# Designing a minibinder against a guanylate cyclase domain protein

A loop phenylalanine marks our site on a guanylate cyclase domain-containing protein from Betaproteobacteria. Nearby lie a helical phenylalanine and several polar and charged side chains, faced by helices 1 and 3 of a 64-residue binder.

Target: MGIKEDLQSKVQDLVQTSWNGIPNATTIPDETTLTFGNSGSRLNVTVLYADLAGSTQMVDSISDILAAEYYKSFLHCASQLIRRHNGNIQAYDGDRVMGVYIGELQADDAVSTALELNYVVHEIINPTFLAQYGTTHRQMKHTVGIDSGPVLAVKVGVRSAGELTWVGPAANYAAKLNSFSGLDNDFSTRITENAFSLLKSNGSKLGSANEFMWEGPYNNTGRTHYRTRYSRQLPSEASTQSRIRLI

Starting binder: QEEAKQQFFRFFLKFQEAVRNGDKEAAERQLRNMVQILPKMSPEERKQQLILVIAYLKSALKRQ

The two are predicted to dock like this:
């Protein structure tokens, strides 16, 4: 009953066991309802990855306390915005968070998340750190990658540490879009043509003055994509209170 | 009607790619395909799609 034999048996079981059906789903499965066996759910989703740009260089150039404050601020804000727009947080990994969106407005919701996150980074996070620390370091930058497509949701890992993972090109390519951030410092958000084609609202395509917000198409890695530098302002309590009083 | 909007948008994406590639004949073909779909939409939907196309063209001209 050694580790070699246990692992060999597990791998043999995985490849030799038939899948017991893989339903098409319209909701994200609960990880407790999937098994570590050969089962899963097929979904059509939009995946958003939000990362700190240049996080390795930042850790090398600032104190670990300051880096931790940036990670905590960014991940908290990104996570709240994902949930605000009906996204499901699927993973944290160091300085990045993954959101999964499903439903009719899945791509529009991911875009709304990205545009609001750009506002939060530039108008909340960076000014707050500037006020506290001055110009002792470079301001943080972030990137967001968005792709859409079919995925297979499966449970992976071990009994007490199992989690959902997403198998399919959309999960991989949303993350890959974030590797382009060093080429255009002004553009924090990238979306594939697949996800762009799912946008239902002109509000996801045009700015407030009806200007086209996306640059592209580009095809430098075999998948066509667009980029934007646009932000979407968050509502404030003062603005909400004023509107209520007028009504 | 949602089918017409989606079909228009797919041709619009091909139009954008043709413009980027400098392929004038493909761009003209896609524009003609887009025009043929417009009557299948309501007047308000046609207006919204045309606003989108005009916004794109303004953006493309600025990048030159």
């Amino acid at each position: 009953m050694g580790i070699k034999e246990d692992l060999q048996s597990k791998v043999q079981d995985l490849v030799q066991t038939s899948w017991n059906g893989i339903p098409n789903a319209t909701t994200i499965p609960d990880e407790t309802t999937l098994t570590f066996g050969n089962s899963g759910s097929r979904l059509n989703v939009t995946v958003l990855y939000a990362d700190l740009a240049g996080s390795t260089q930042m850790v090398d150039s600032i104190s670990d306390i300051l880096a931790a404050e940036y990670y905590k601020s960014f991940l908290h804000c990104a996570s709240q915005l994902i949930r605000r727009h009906n996204g499901n947080i699927q993973a944290y990994d160091g300085d990045r968070v993954m959101g999964v969106y499903i439903g009719e407005l899945q791509a529009d919701d991911a875009v709304s998340t990205a545009l609001e996150l750009n506002y939060v980074v530039h108008e909340i996070i960076n000014p707050t750190f500037l006020a506290q620390y001055g110009t002792t370091h470079r301001q943080m930058k972030h990137t967001v990658g968005i792709d859409s497509g079919p995925v297979l949701a499966v449970k992976v890992g071990v009994r007490s540490a199992g989690e959902l993972t997403w198998v399919g090109p959309a999960a991989n390519y949303a993350a890959k879009l974030n590797s382009f951030s060093g080429l255009d410092n002004d553009f924090s958000t990238r979306i594939t043509e697949n996800a762009f084609s799912l946008l239902k609202s002109n509000g996801s395509k045009l700015g407030s003055a009806n200007e086209f917000m996306w640059e592209g198409p580009y095809n430098n890695t075999g998948r066509t994509h667009y980029r934007t530098r646009y932000s979407r302002q968050l509502p404030s309590e003062a603005s909400t209170q004023s509107r209520i009083r007028l009504i | 009607q949602e089918e017409a909007k989606q079909q228009f948008f797919r041709f619009f994406l091909k139009f954008q790619e043709a413009v980027r590639n400098g392929d004038k004949e493909a761009a003209e073909r896609q524009l003609r395909n887009m025009v043929q779909i417009l009557p299948k939409m309501s007047p308000e939907e046609r207006k919204q799609q045309l606003i989108l196309v005009i916004a794109y063209l303004k953006s493309a001209l600025k990048r030159q």

Structures and mutation effects alike come from computational prediction, not measurement. Each design is built on and compared with the parent, the best design so far. Residues numbered above 100 are the target's; the rest are the binder's.

## 1. What does Phe9Lys do?

Phe9, on helix 1, rests against Phe196, Ser197 and Lys205. Lysine is predicted to weaken binding, so the parent stays. No reliable pose emerges, but a positive charge plausibly sits poorly between an aromatic ring and another lysine.

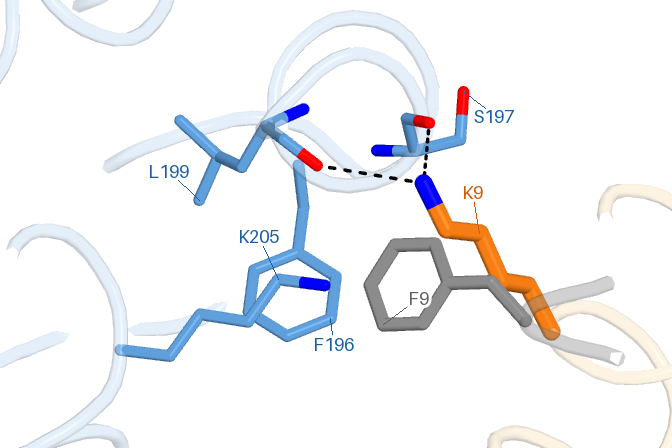
Phe9Lys near Phe196, Ser197 and Lys205, with the old side chain gray, the new one orange and target residues blue. Throughout, dashed lines are the polar contacts of just the one model drawn; only those that persist from model to model count as bonds in the text.

## 2. How does Arg20Lys/Leu52Tyr/Ala55Met/Tyr56Phe fare?

Arg20 lies against Pro217 and hydrogen-bonds to its backbone. On helix 3, Leu52, Ala55 and Tyr56 all meet Phe212, with Leu52 also reaching Lys205 and Leu206. The modelled interaction gets weaker, and the set is dropped. Placement is uncertain; larger residues at 52 and 55 may crowd Phe212, though none is tested alone.

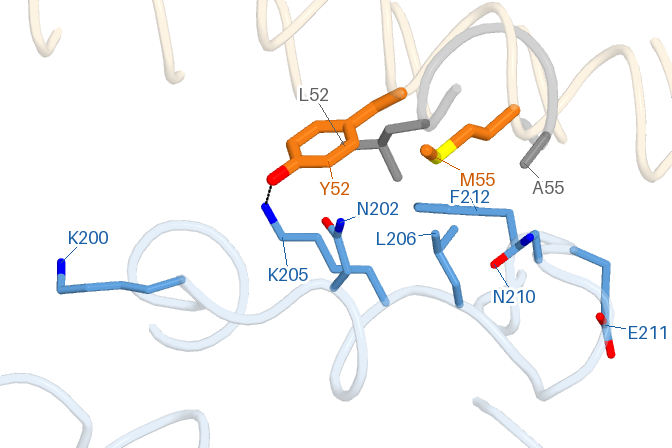
Leu52Tyr and Ala55Met near Lys205, Leu206 and Phe212.

## 3. What follows from Phe9Tyr?

This adds a hydroxyl to the ring touching Phe196, Ser197 and Lys205. It is expected to reduce affinity and is not kept. There is no dependable pose, but the longer, more polar ring may fit this patch badly.

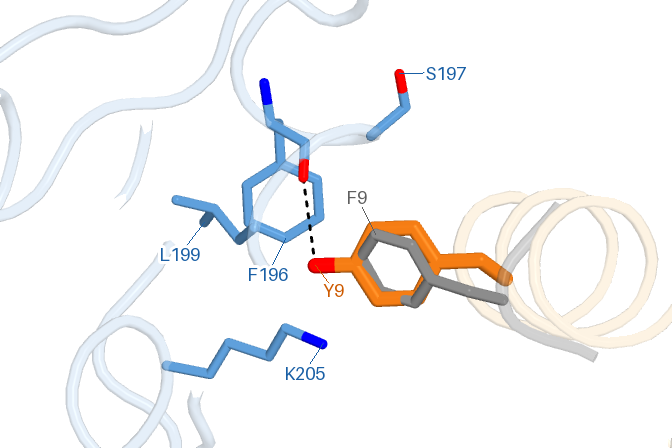
Phe9Tyr beside Phe196, Ser197 and Lys205.

## 4. What about Glu17Asp/Gln48Lys/Ile51Phe/Leu52Met?

Glu17 sits near the like-charged Glu193, Gln48 hydrogen-bonds to Asn202, Ile51 grazes Leu206 and Asn210, and Leu52 meets Lys205, Leu206 and Phe212. Predicted binding weakens, leaving the parent in place. With four mutations and no trustworthy pose, the cause stays open.

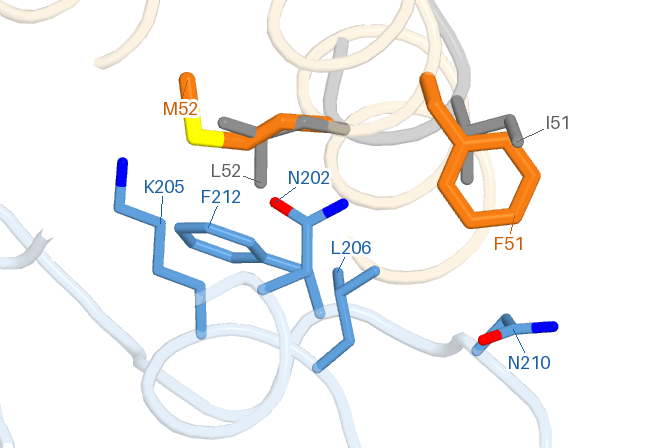
Leu52Met and Ile51Phe near Asn202, Leu206, Asn210 and Phe212.

## 5. What does Ala55Ile/Ser59Val change?

Ala55 lies against Phe212, which Ser59 only brushes. The pair is predicted to weaken binding and is set aside. The binder cannot be placed reliably. Both replacements are bulkier and β-branched, so they may crowd the ring or strain helix 3.

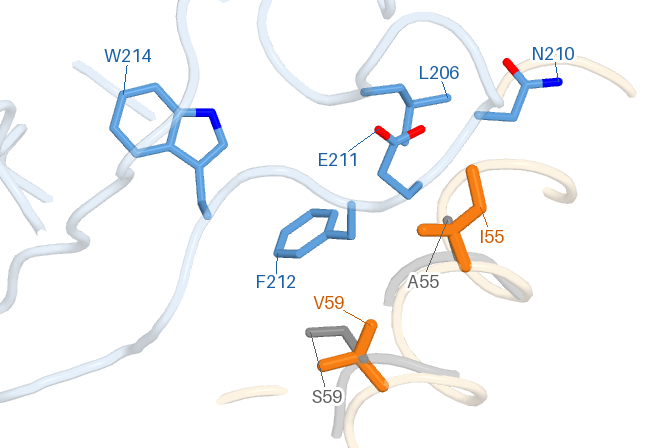
Ala55Ile and Ser59Val overlaid on the parent's pose near Leu206, Phe212 and Trp214.

## 6. How does Phe9Leu/Leu52Ala/Ala55Ser/Tyr56Arg compare?

These replace Phe9, beside Phe196, and three residues surrounding Phe212. Expected affinity falls, and the parent remains. The pose is unresolved, but stripping nonpolar surface from around Phe212 is a plausible cost. Leucine at 9 cannot be judged separately.

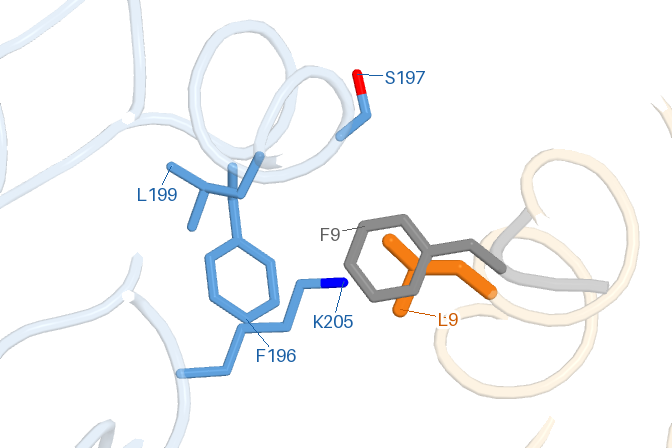
Phe9Leu overlaid on the parent's pose beside Phe196, Ser197 and Lys205.

## 7. What comes of Gln6Arg/Glu17Ala?

Gln6 skims Lys200, and Glu17 is near Glu193. The modelled interaction is essentially unchanged, so neither mutation is kept. Arg6 finds no lasting partner, Ala17 brushes Pro217, and Arg20 gains contact with Tyr218. Removing the like-charge pairing brings no net benefit in this combination.

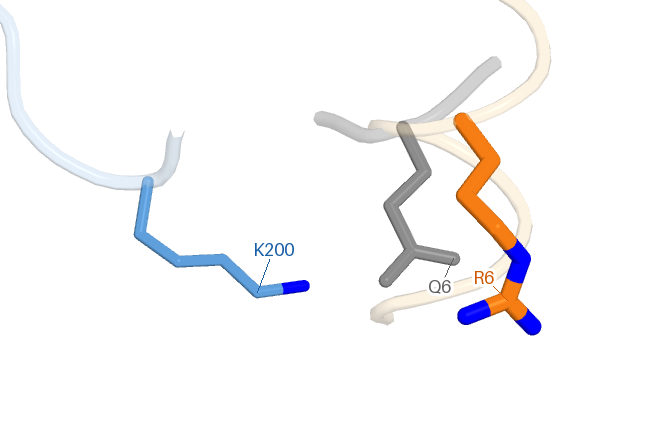
Gln6Arg near Lys200.

## 8. What does Phe9Met do?

A flexible thioether replaces the ring touching Phe196, Ser197 and Lys205. The modelled interaction gets much stronger, and this becomes the parent.

Met9 keeps the Phe196 and Ser197 contacts. Elsewhere, Glu2 forms a salt bridge with Lys200, Leu13 reaches Glu193, and Glu17 no longer sits close to that glutamate. Methionine is slimmer than phenylalanine or tyrosine and lacks lysine's charge, which may let helix 1 settle more snugly.

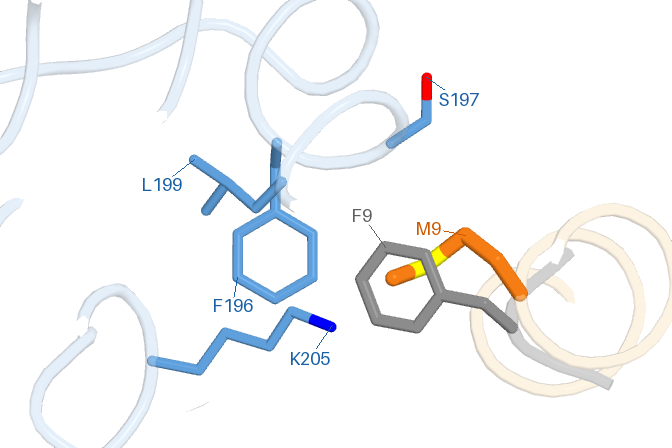
Phe9Met beside Phe196, Ser197 and Lys205.

## 9. How does Lys5His/Gln48Asp fare?

Lys5 has no lasting target contact, while Gln48 hydrogen-bonds to Asn202 through both backbone and side chain. The pair is predicted to strengthen binding and is carried forward.

His5 hydrogen-bonds to the Leu199 backbone and leans on Lys200, Asp48 retains only the backbone bond, and Met9 now reaches Lys205. Histidine may add an anchor, and less positive charge may suit this lysine-rich area, but the two contributions cannot be separated.

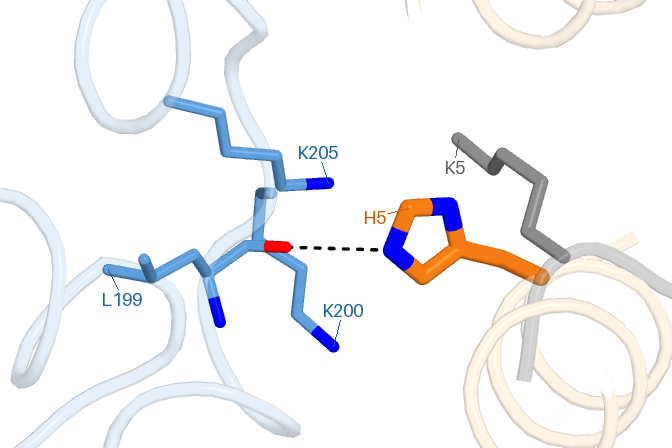
Lys5His near Leu199, Lys200 and Lys205.

## 10. What about Arg20Glu/Tyr56Pro?

Arg20 bonds to the Pro217 backbone, and Tyr56 lies against Phe212. Expected affinity drops sharply, so the parent stays. No credible pose results. Glutamate cannot donate arginine's hydrogen bond, and proline tends to break helices; either could be responsible.

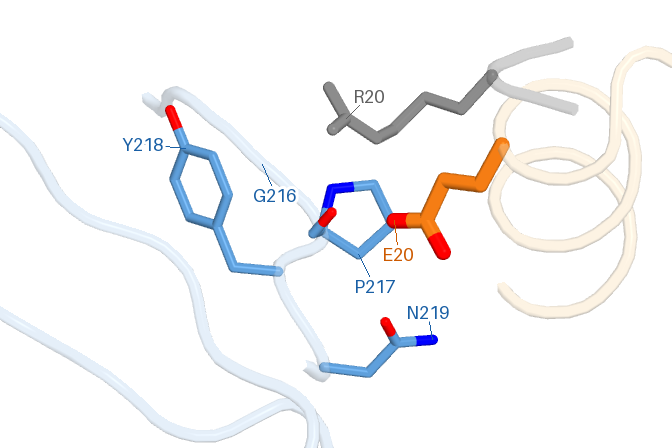
Arg20Glu overlaid on the parent's pose near Gly216, Pro217 and Tyr218.

## 11. What follows from Glu2Arg/Phe12Trp/Leu13Phe/Ile51Val?

Glu2 pairs with Lys200 but also lies near Glu104. Phe12 grazes Phe196 and Phe212, Leu13 touches Glu193, Phe196 and Ser197, and Ile51 meets Asn210. The modelled interaction gets much weaker, and the set is discarded.

Trp12 now presses on both phenylalanines and Phe13 adds Tyr226, but Arg2 has no steady partner and Val51 makes only glancing contacts. His5 trades Leu199 and Lys200 for the Ser197 backbone, and Met9 loses Lys205. The larger rings may displace helix 1, so extra aromatic contact need not mean a better fit.

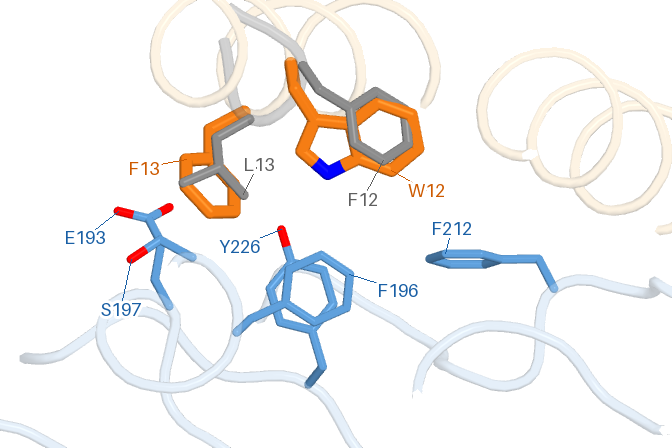
Leu13Phe and Phe12Trp among Phe196, Phe212 and Tyr226.

## 12. What does Ala55Pro change?

Ala55 holds its methyl against Phe212. Proline is predicted to weaken binding greatly and is not retained. The pose is uncertain, but lacking a backbone NH, proline probably distorts helix 3 where it meets the ring.

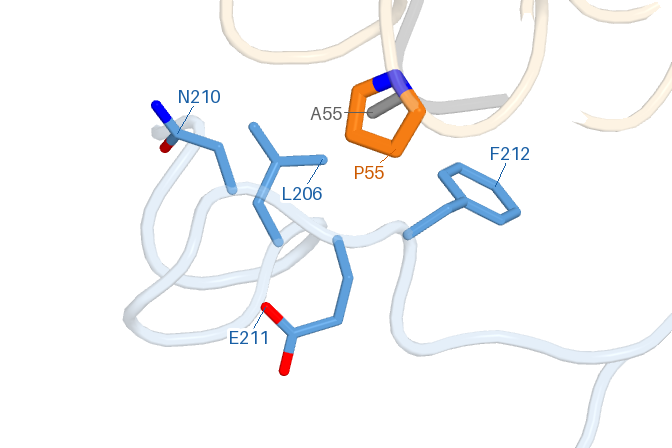
Ala55Pro overlaid on the parent's pose near Leu206 and Phe212.

## 13. How does Asp48Asn/Ile51Gln compare?

Asp48 has a backbone hydrogen bond with Asn202, and Ile51 rests on Asn210. The pair is expected to reduce affinity, so the parent stands.

Asn48 keeps its bond, while Gln51 bonds to Asn202 and Asn210 and touches Leu206. These contacts do not explain the decline; the new bonds may merely replace bonds to water, or the lost negative charge may matter.

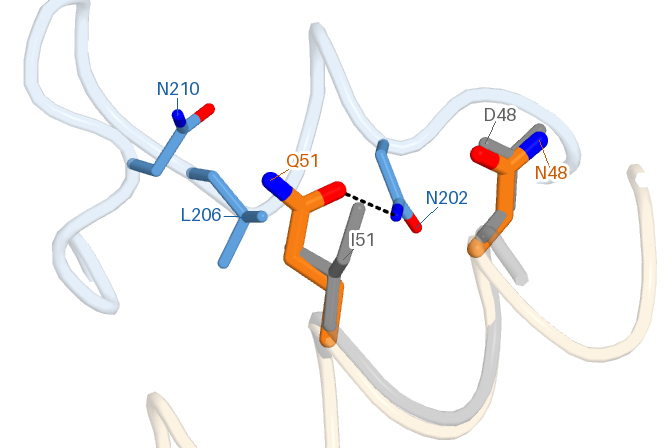
Ile51Gln and Asp48Asn near Asn202, Leu206 and Asn210.

## 14. What comes of Lys14Asp?

Lys14, on helix 1, has no regular target partner. Predicted binding holds about level, and the parent is unchanged. Asp14 has no partner either, which probably explains why reversing the charge matters so little.

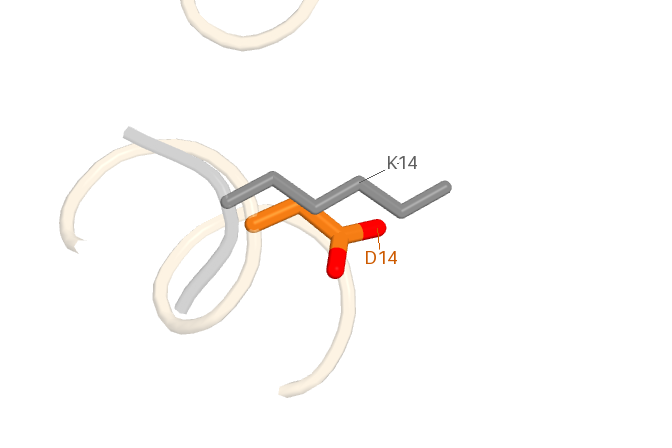
Lys14Asp, with no target residue close enough to draw.

## 15. What does Tyr56Asp do?

Tyr56 sets its ring against Phe212. With aspartate the modelled interaction gets far weaker, and the mutation is dropped.

Asp56 hardly reaches Phe212. Leu13 gains Tyr226, but Arg20 loses its Pro217 hydrogen bond and Ser59 its contact with Phe212. A short, charged side chain apparently cannot cover the ring as tyrosine does.

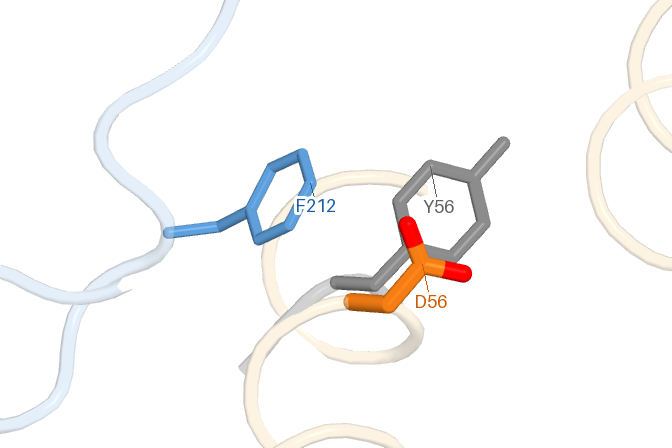
Tyr56Asp beside Phe212.

## 16. How does Phe12Tyr/Leu13Met/Tyr56Arg/Arg63Gln fare?

Phe12 skims both target phenylalanines, Leu13 meets Glu193, Phe196 and Ser197, Tyr56 covers Phe212, and Arg63 touches Glu215. Predicted binding weakens markedly, so the parent remains. No reliable pose is found. Losing Tyr56 is a reasonable suspect, given design 15, but the other mutations may contribute.

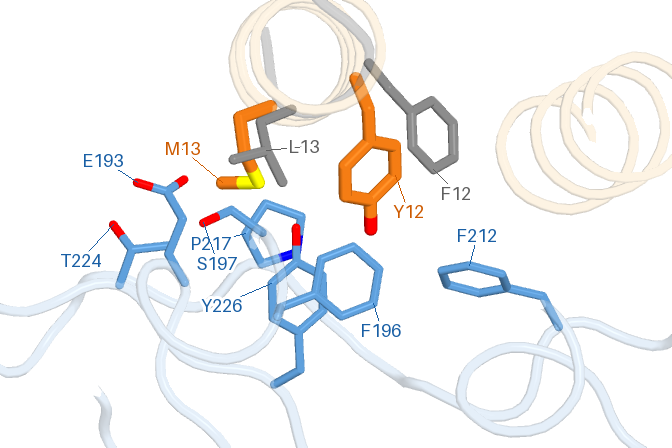
Leu13Met and Phe12Tyr overlaid on the parent's pose near Phe196, Phe212 and Tyr226.

## 17. What about Tyr56His?

A smaller, more polar ring replaces the one against Phe212. This is expected to reduce affinity substantially and is not adopted.

His56 only grazes Phe212. Helix 1 picks up contacts with Leu198, Pro217 and Tyr226, but Gln16 loses its hold on Tyr226. As with aspartate, the likely problem is too little nonpolar surface reaching Phe212.

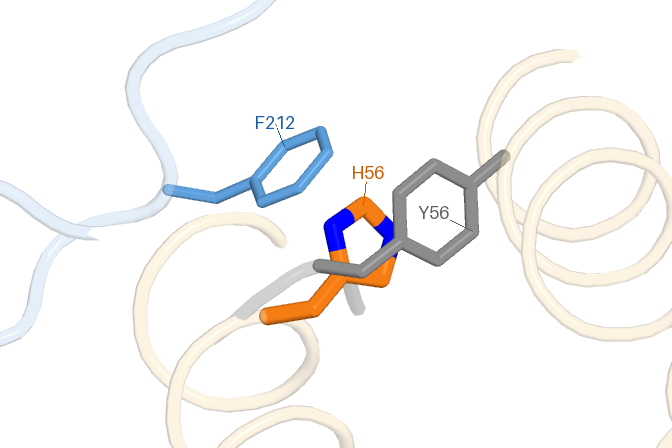
Tyr56His beside Phe212.

## 18. What follows from Leu13Gln/Lys14Asp/Gln16Met/Glu17Ala?

Leu13 touches Glu193, Phe196 and Ser197, and Gln16 lies against Tyr226 and hydrogen-bonds to it. Lys14 and Glu17 lack steady partners. The set is predicted to strengthen binding, and all four mutations are kept.

Gln13 retains Phe196 and Ser197 while hydrogen-bonding to Tyr226 and the Glu193 backbone. Met16 nestles among Phe196, Phe212 and Tyr226, Ala17 meets Pro217, and Asp14 stays free. Arg20 gains Tyr218, while Ser59 leaves Phe212. Positions 13 and 16 seem to swap roles, with glutamine serving polar groups and methionine filling the aromatic cluster, though neither is tested alone.

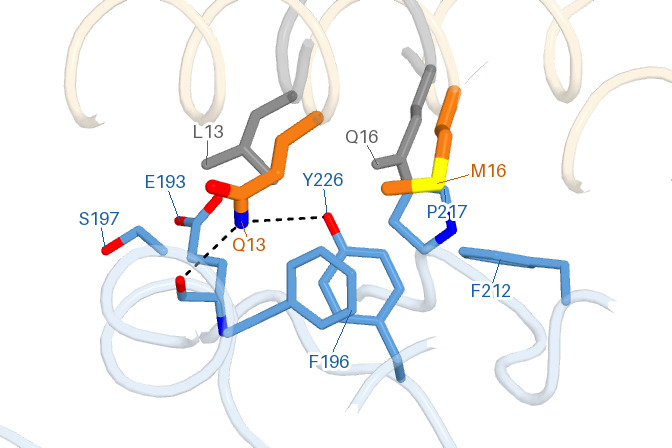
Leu13Gln and Gln16Met among Glu193, Phe196, Phe212 and Tyr226.

## What this target wants

Design 18 is the best overall, with a confidently modelled interface and much stronger predicted binding than the start. It carries Lys5His/Phe9Met/Leu13Gln/Lys14Asp/Gln16Met/Glu17Ala/Gln48Asp.

Final binder: QEEAHQQFMRFFQDFMAAVRNGDKEAAERQLRNMVQILPKMSPEERKDQLILVIAYLKSALKRQ

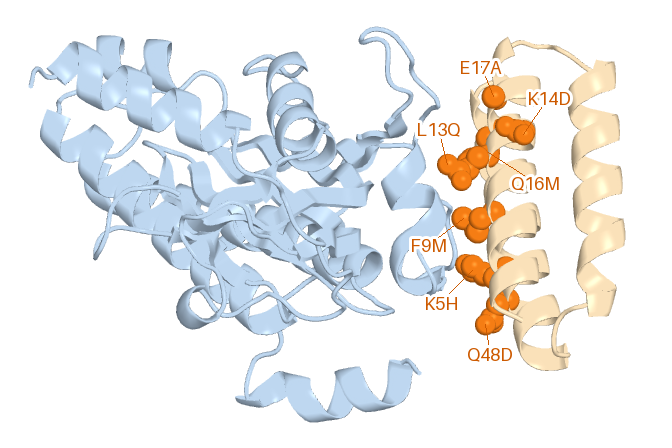
The final complex, with the target pale blue, the binder pale orange and side chains that differ from the start as orange spheres.

The predictions favor close nonpolar cover for the target's Phe196 and Phe212. On helix 1, that means flexible methionine at 9, the clearest single gain, along with Phe12 and Met16. On helix 3, it means Leu52, a small Ala55 and the large ring of Tyr56.

Around this core, the favored designs place hydrogen-bonding groups: His5 toward the Leu199 backbone, Gln13 toward Glu193 and Tyr226, Arg20 toward the Pro217 backbone, and residue 48 toward Asn202. The evidence for these comes from grouped mutations. Position 14 tolerates either charge.

The predictions argue against lysine or tyrosine at 9, proline at 55, and aspartate or histidine at 56. More tentatively, they discourage extra bulk at 12, 13, 52 and 55, and trading Ile51 for a polar residue simply to add hydrogen bonds.